Interviewer: The target is a domain of the human collagen alpha-1(XXI) chain: GFDILLGLDVNKKVKKRIQLSPKKIKGYEVTSKVDLSELTSNVFPEGLPPSYVFVSTQRFKVKKIWDLWRILTIDGRPQIAVTLNGVDKILLFTTTSVINGSQVVTFANPQVKTLFDEGWHQIRLLVTEQDVTLYIDDQQIENKPLHPVLGILINGQTQIGKYSGKEETVQFDVQKLRIYCDP

The starting binder is a nanobody: EVQLVESGGGVVQPGGSLRLSCAASGFTFSSYTLYWYRQAAGIERELIAAIYSSGHTNYVDSVKGRFTISRDNSENTMYLQMNSLRAEDTGLYYCARKEWKFVPGIYETYRIWGQGTLVTVSS

Predicted starting complex, target first:
Amino acid sequence: GFDILLGLDVNKKVKKRIQLSPKKIKGYEVTSKVDLSELTSNVFPEGLPPSYVFVSTQRFKVKKIWDLWRILTIDGRPQIAVTLNGVDKILLFTTTSVINGSQVVTFANPQVKTLFDEGWHQIRLLVTEQDVTLYIDDQQIENKPLHPVLGILINGQTQIGKYSGKEETVQFDVQKLRIYCDP
Amino acid sequence: EVQLVESGGGVVQPGGSLRLSCAASGFTFSSYTLYWYRQAAGIERELIAAIYSSGHTNYVDSVKGRFTISRDNSENTMYLQMNSLRAEDTGLYYCARKEWKFVPGIYETYRIWGQGTLVTVSS
């Protein structure tokens, strides 16, 4: 698996820590002055397999649209993105597609609104060649089909915590951000 | 208002050098990836180089080893040092910043451009 927090050197770039509970699980307080970007070739040197699991644990107060995780092409187009839309309180998943180069899956189930209550939540996206399934706090929310995917290009950047379409850093707290390639 | 202003273009002999500048305003310069594009007559603009907020750079193969992109965050300025210039490097050079917006069902991508600076490599 891949630890995206480790891959972007979050432990070196983010100085503020959060003690979460009696479990001693450490979190990171990401401020707007931190840049959590890295060359995709350094984080995913062989790209991503067609099937994987994305897992994150975060809390945030942001009311705008922002990308928890994204992989961009060399010219800055999103290839993969997990987007939290604070305006409509929905989750969007972007991945590659043989049709038009990319596709966007919208998770608008009312249970998705719980992500926006300013508390800690775990997001799990189970991505296969045929579909993507959203879990929130270990509860399956929704399964949606995918059009056939392309592989990712690794010649751009991988980023976490950015406003959608922009490069300013979102203020949020994060404990876990991982990819599992063998679900 | 986001503004990008290119300068430094001119006429140069093959094998010569030029340094282009892109002065930026209206946004947090140090946070953004910036790009150089060029446009030859009758051709769409092509990406030639990118510089990320981290300072990491990328180049297309046709300019790799000859062009160097750099940035000075204290001056809100990006540069393109062009060496070993060839006739095919002739064109209008643009600096760019990218953004996109979510509209229902898709991302709508925008490039914010300067007005361009002309580079002529006379053979």
């Amino acid at each position: 698996g891949f630890d995206i927090l480790l891959g972007l050197d979050v432990n070196k770039k983010v100085k503020k820590r959060i003690q979460l509970s009696p479990k001693k699980i450490k979190g990171y307080e990401v401020t707007s002055k931190v840049d959590l970007s890295e060359l995709t070739s350094n984080v995913f040197p062989e790209g991503l397999p067609p099937s994987y699991v994305f897992v994150s644990t975060q809390r945030f107060k942001v009311k705008k649209i922002w990308d928890l995780w994204r992989i961009l092409t060399i010219d800055g187009r999103p290839q993969i993105a997990v987007t939290l839309n604070g305006v409509d309180k929905i989750l969007l998943f972007t991945t590659t597609s043989v049709i038009n180069g990319s596709q966007v899956v919208t998770f608008a189930n009312p249970q998705v609104k719980t992500l926006f209550d300013e508390g800690w939540h775990q997001i799990r996206l189970l991505v296969t060649e045929q579909d993507v399934t959203l879990y929130i706090d270990d509860q399956q929310i929704e399964n949606k089909p995918l059009h056939p995917v392309l592989g990712i290009l690794i010649n751009g950047q991988t980023q976490i915590g950015k406003y959608s379409g922009k490069e300013e850093t979102v203020q949020f707290d994060v404990q876990k951000l991982r990819i599992y390639c063998d679900p | 208002e986001v503004q990008l202003v290119e300068s430094g273009g001119g006429v140069v002999q093959p094998g010569g050098s030029l340094r282009l500048s892109c002065a930026a305003s209206g946004f947090t310069f140090s946070s953004y990836t910036l790009y150089w594009y060029r446009q030859a007559a009758g051709i769409e603009r092509e990406l030639i180089a990118a510089i990320y907020s981290s300072g990491h750079t990328n180049y297309v193969d046709s300019v790799k080893g000859r062009f160097t992109i750099s940035r000075d965050n204290s001056e809100n300025t990006m540069y393109l040092q062009m060496n070993s210039l060839r006739a095919e490097d002739t064109g209008l050079y643009y600096c760019a910043r990218k953004e996109w917006k979510f509209v229902p069902g898709i991302y709508e991508t925008y490039r914010i451009w300067g007005q361009g600076t002309l580079v002529t490599v006379s053979s």

Where does it sit?

Designer: Across several target strands and neighbouring loops. The binder's CDR1 meets the target's Lys166 to Glu168 loop, CDR2 lies by Leu39, Ile74 and Gln157, and CDR3 reaches from Asp75 and Pro78 to Val104. Numbering is sequential along each chain, with no antibody scheme. All structures and outcomes here are computed predictions, and none is measured.

Interviewer: What happens with S31Q/Y32H?

Designer: In CDR1, Ser31 grazes the target's Glu167, while Tyr32 lies along Lys166, Glu167 and Glu168 and hydrogen-bonds to Glu168. The mutant ranks far lower than the start, with no reliable placement on the target. Histidine's smaller ring may cover that loop poorly, though either replacement could be responsible.

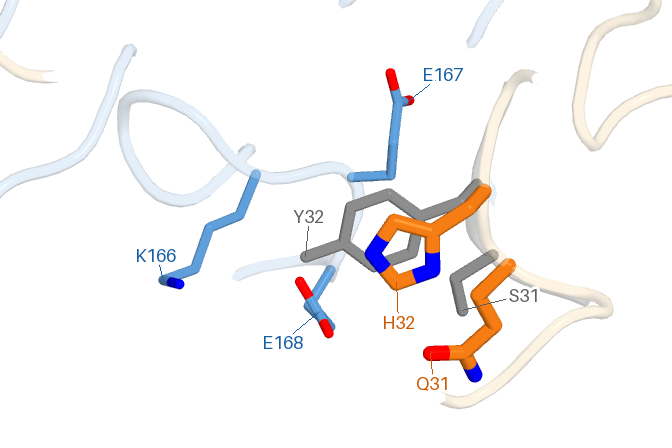
S31Q/Y32H beside target Lys166, Glu167 and Glu168, with old side chains gray, new ones orange and target residues blue. Throughout, dashed lines are the polar contacts of just the one model drawn; some don't hold up in repeat predictions, and the text doesn't count them.

Interviewer: And Y32H/Y107E?

Designer: This pairs the same Tyr32 replacement with one in CDR3, where Tyr107 rests on the target's Pro78, Thr94 and Val104. It ranks far below the start and yields no trustworthy complex. A charged glutamate probably suits that largely nonpolar patch badly, but its effect is not isolated.

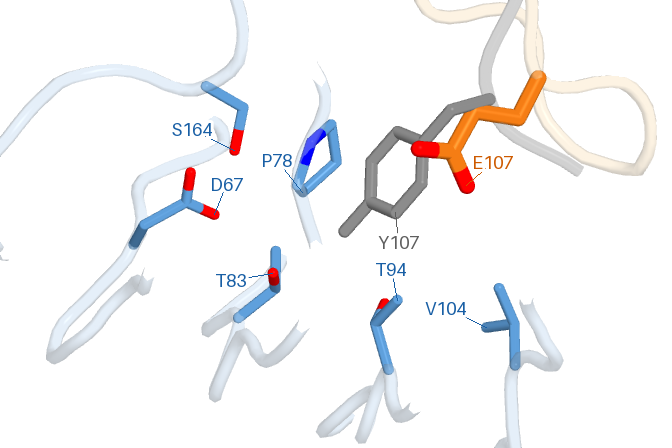
Y107E with target residues including Pro78, Thr94 and Val104.

Interviewer: What about T28G/Y32H?

Designer: Tyr32 now changes alongside CDR1's Thr28, which only brushes the target's Glu168. Again the ranking falls far below the start, and the binder's position is uncertain. Glycine could loosen the loop, but suspicion gathers on the shared histidine.

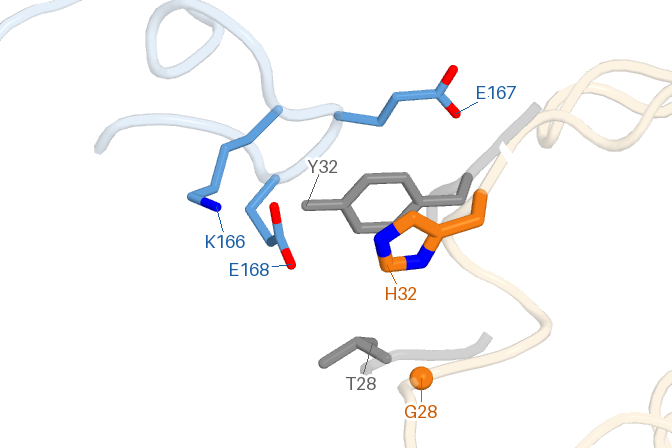
T28G/Y32H near target Lys166, Glu167 and Glu168.

Interviewer: How does Y32H/E99G fare?

Designer: Besides changing Tyr32, it removes the salt bridge between CDR3's Glu99 and the target's Lys166. It ranks far lower, without a dependable structure, so the start remains the running best. Y32H is the simplest explanation for these four results, although none tests it alone.

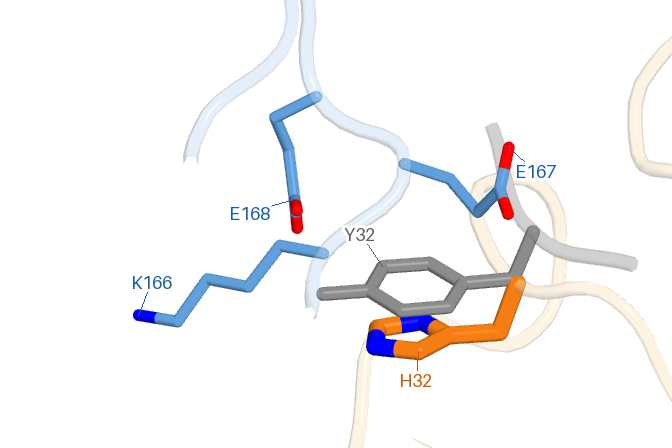
Y32H against target Lys166, Glu167 and Glu168.

Interviewer: What does W100Y do?

Designer: Trp100 in CDR3 contacts the target's Arg70, Leu72, Pro78 and Gly165, and hydrogen-bonds to Ser164. Tyrosine ranks higher and becomes part of the running best. Its ring sits against Pro78, Ser164 and Gly165, and it hydrogen-bonds to Asp67 and Arg70. Nearby, the binder's Phe102 gains contact with target Val104 and Ser164. This partly charged site seems to prefer a smaller ring with a polar tip.

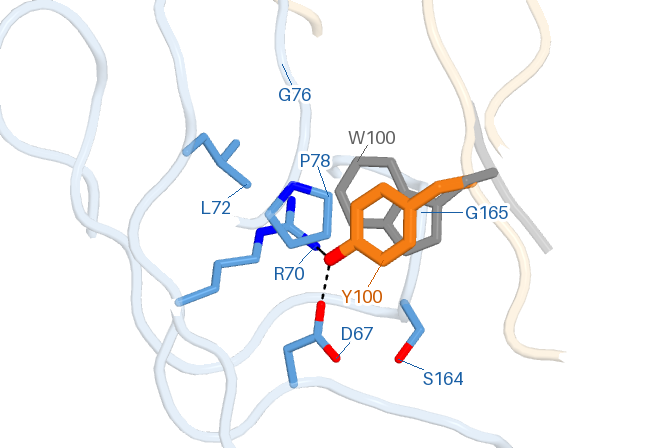
W100Y among target residues including Asp67, Arg70, Pro78 and Ser164.

Interviewer: With Tyr100 in place, what about Y35L?

Designer: The binder's Tyr35, in CDR1, leans on the target's Asp75 and hydrogen-bonds to the backbone of Gly76. Leucine ranks far lower than the running best, and no convincing complex emerges. It is shorter and has no hydroxyl, so it probably cannot hold that loop in the same way.

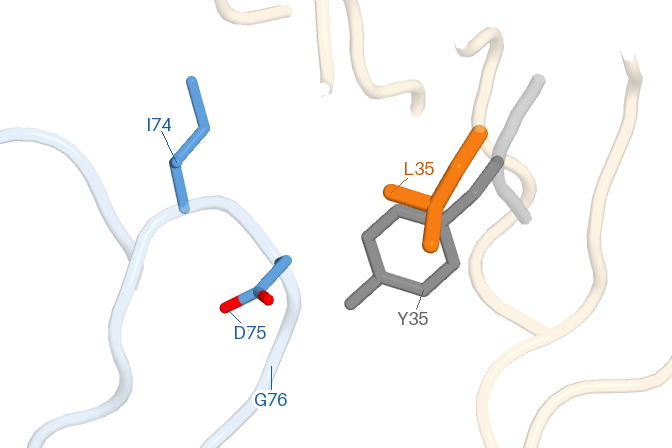
Y35L beside target Ile74, Asp75 and Gly76.

Interviewer: And Y52L/E99Y?

Designer: Tyr52 in CDR2 lies against the target's Leu39 and Gln157, while Glu99 pairs with target Lys166. This mutant also ranks far lower, with no settled placement. Losing the ring's packing, the salt bridge or both could account for it.

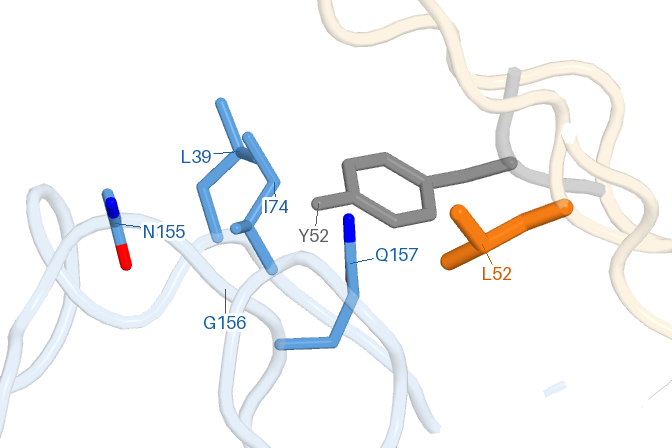
Y52L with target residues including Leu39, Ile74 and Gln157.

Interviewer: What comes of T33D/N58S?

Designer: CDR1's Thr33 hydrogen-bonds to the target's Gln157 and Glu167. CDR2's Asn58 touches target Ile74 and bonds to the backbone of Asn155. The pair ranks lower and is dropped. Ser58 keeps the same contacts, but Asp33 puts a negative charge beside Glu167. The binder shifts, and despite new CDR2 contacts, its Tyr32 loses much of its hold on the target loop. Charge repulsion is the likely cause, though it is not isolated.

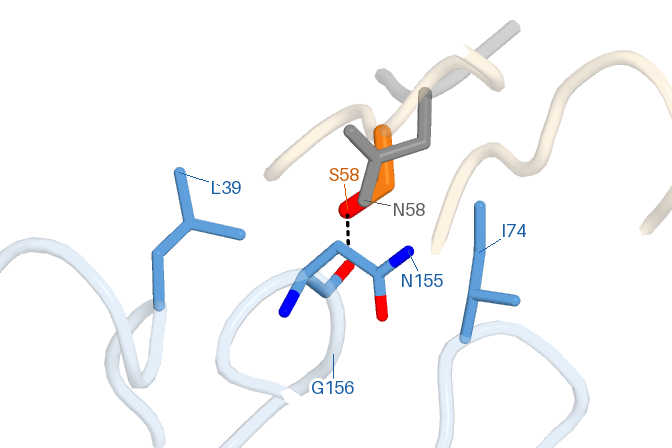
N58S near target Leu39, Ile74, Asn155 and Gly156.

Interviewer: What about E99Y by itself?

Designer: Here only the binder's salt-bridge partner for target Lys166 changes. The mutant ranks far lower and cannot be placed with confidence. This replacement is therefore damaging enough alone, which leaves the effect of Y52L unknown. Both glycine and tyrosine remove the acid at position 99, suggesting that its charge matters.

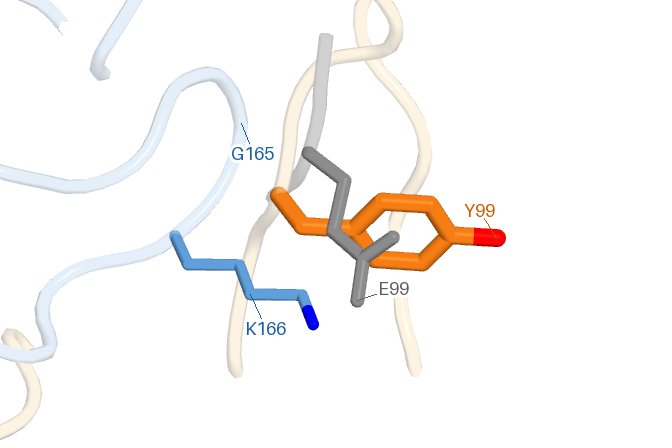
E99Y beside target Gly165 and Lys166.

Interviewer: How does T33S/R111D compare?

Designer: Thr33 bonds to the target's Gln157 and Glu167, and CDR3's Arg111 only skims target Asp75 in the running best. The mutant ranks higher, and both replacements carry forward. Ser33 keeps the bonds to Glu167, while Asp111 forms a salt bridge with target Arg77. Elsewhere, the binder's Tyr37 gains a hydrogen bond to Asp75 as its Lys98 loses one. The new charge pairing plausibly helps, but serine may contribute too.

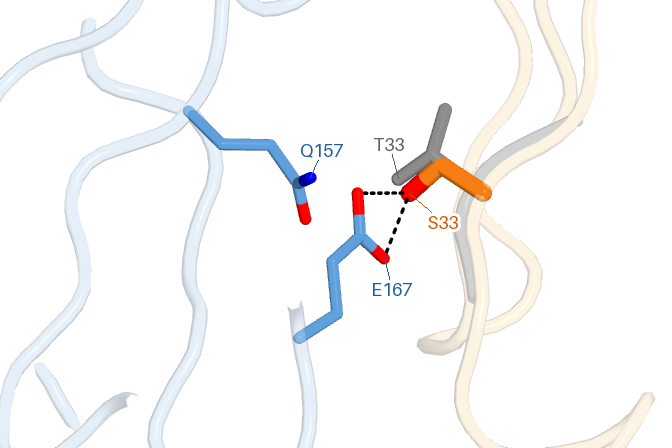
T33S with target Gln157 and Glu167.

Interviewer: And from there, S33Q/D111R?

Designer: That changes the serine bonded to target Glu167 and the aspartate paired with target Arg77. It ranks far lower, leaving no reliable pose. Earlier designs tolerate Arg111, so glutamine may be too long for position 33, with the lost salt bridge perhaps adding to the cost.

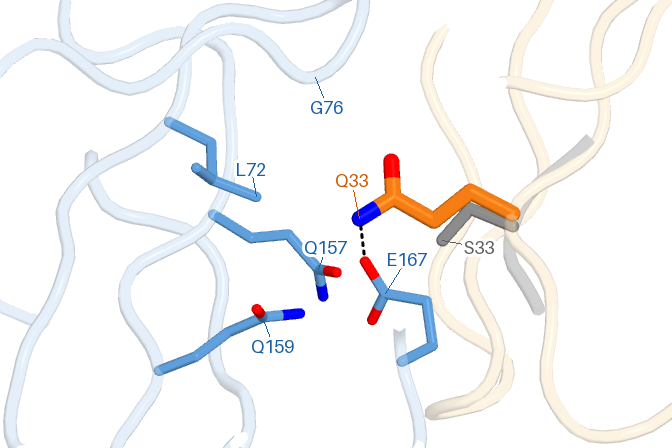
S33Q among target residues including Leu72, Gln157 and Glu167.

Interviewer: What happens with G105M/T109Q?

Designer: Both are in CDR3. Gly105 makes a backbone-to-backbone hydrogen bond with the target's Val104, and Thr109 rests on target Arg77. The result ranks lower, so the running best stands. Met105 touches target Thr106, but the backbone bond is gone, and Gln109 hardly reaches Arg77. The binder moves, and its Tyr32 loses its packing along the target loop. Glycine may allow a close backbone approach that methionine prevents, though either replacement could drive the shift.

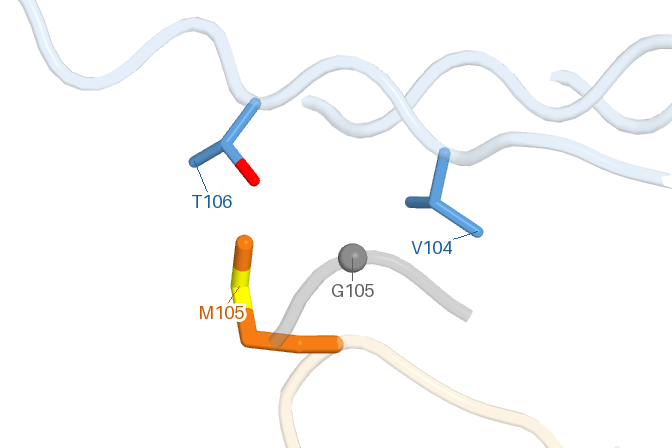
G105M beside target Val104 and Thr106.

Interviewer: What about N58Y/I106T?

Designer: Asn58 touches target Ile74 and bonds to the backbone of Asn155, while CDR3's Ile106 grazes the target's Asn100, Ser102 and Val104. This mutant ranks higher and becomes the running best. Tyr58 lies on Ile74 without the Asn155 bond, and the binder's Thr106 makes only glancing contact. Its Tyr32, Ser33 and Ser53 gain hydrogen bonds, while some contacts with target Asp75 disappear. The local contacts do not clearly explain the gain. A ring may cover Ile74 better, or threonine may suit a lightly buried position.

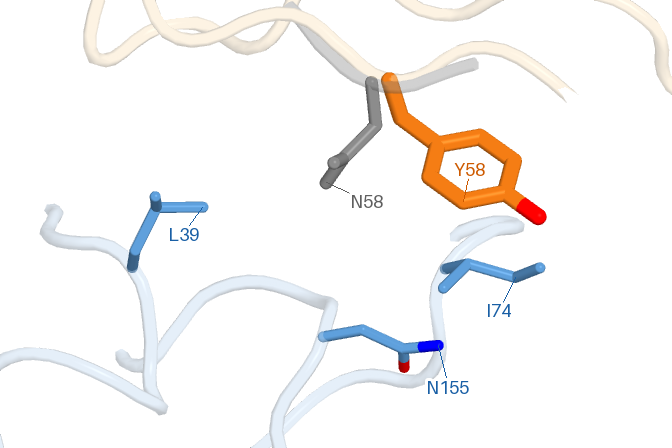
N58Y near target Leu39, Ile74 and Asn155.

Interviewer: And S54N?

Designer: Ser54 in CDR2 sits against the target's Ser37 and hydrogen-bonds to Gln157. The ranking is essentially unchanged, so serine stays. Asn54 bonds to the backbone of Ser37 instead, which looks like an even trade of polar contacts.

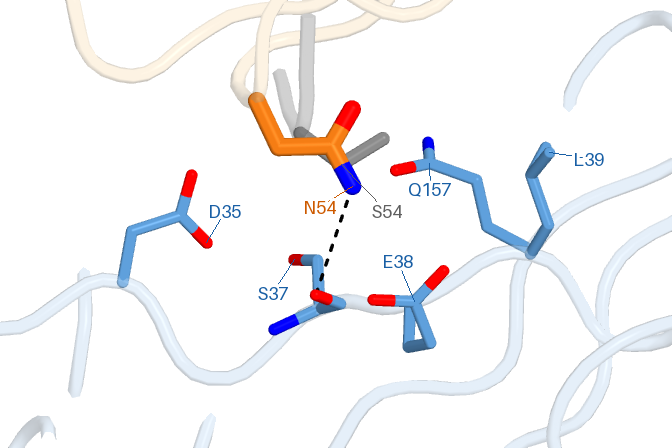
S54N with target residues including Asp35, Ser37 and Gln157.

Interviewer: Which design ranks highest overall?

Designer: The one carrying T33S/N58Y/W100Y/I106T/R111D, which ranks far higher than the start and has a confidently predicted interface. Its sequence is: EVQLVESGGGVVQPGGSLRLSCAASGFTFSSYSLYWYRQAAGIERELIAAIYSSGHTYYVDSVKGRFTISRDNSENTMYLQMNSLRAEDTGLYYCARKEYKFVPGTYETYDIWGQGTLVTVSS

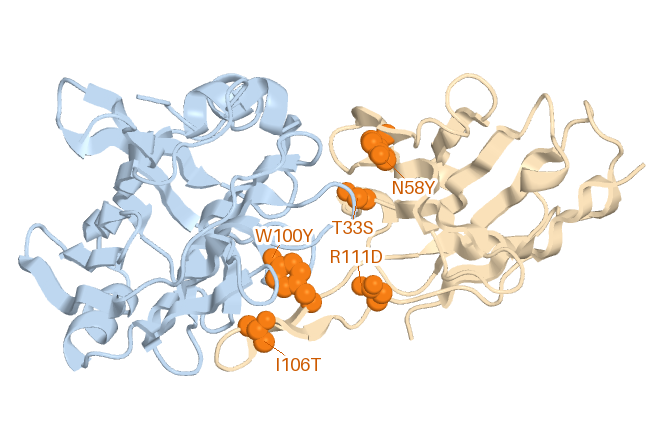
The final complex, with the target pale blue, the binder pale orange and side chains that differ from the start as orange spheres.

Interviewer: So what does this target want from a binder?

Designer: The predictions favor aromatic rings that also offer hydrogen bonds, supported by matched charges. The clearest evidence is for the binder's Tyr100 by target Asp67 and Arg70, Tyr35 on target Asp75, and Glu99 opposite target Lys166.

Paired replacements suggest, less firmly, Tyr32 along the target's Lys166 to Glu168 loop, a small hydroxyl side chain at binder position 33, glycine at 105, and an acid at 111 facing target Arg77. In the final model, the binder's Tyr52 and Tyr58 cover target Ile74, while its Phe102 and Tyr107 cover the surface around Leu92, Val104 and Pro78. Binder position 54 accepts serine or asparagine.

The predictions disfavor leucine at binder position 35 and losing the acid at 99. They also argue, through paired replacements, against histidine at 32, an acidic or long side chain at 33, and added bulk where CDR3 runs close to the target's backbone.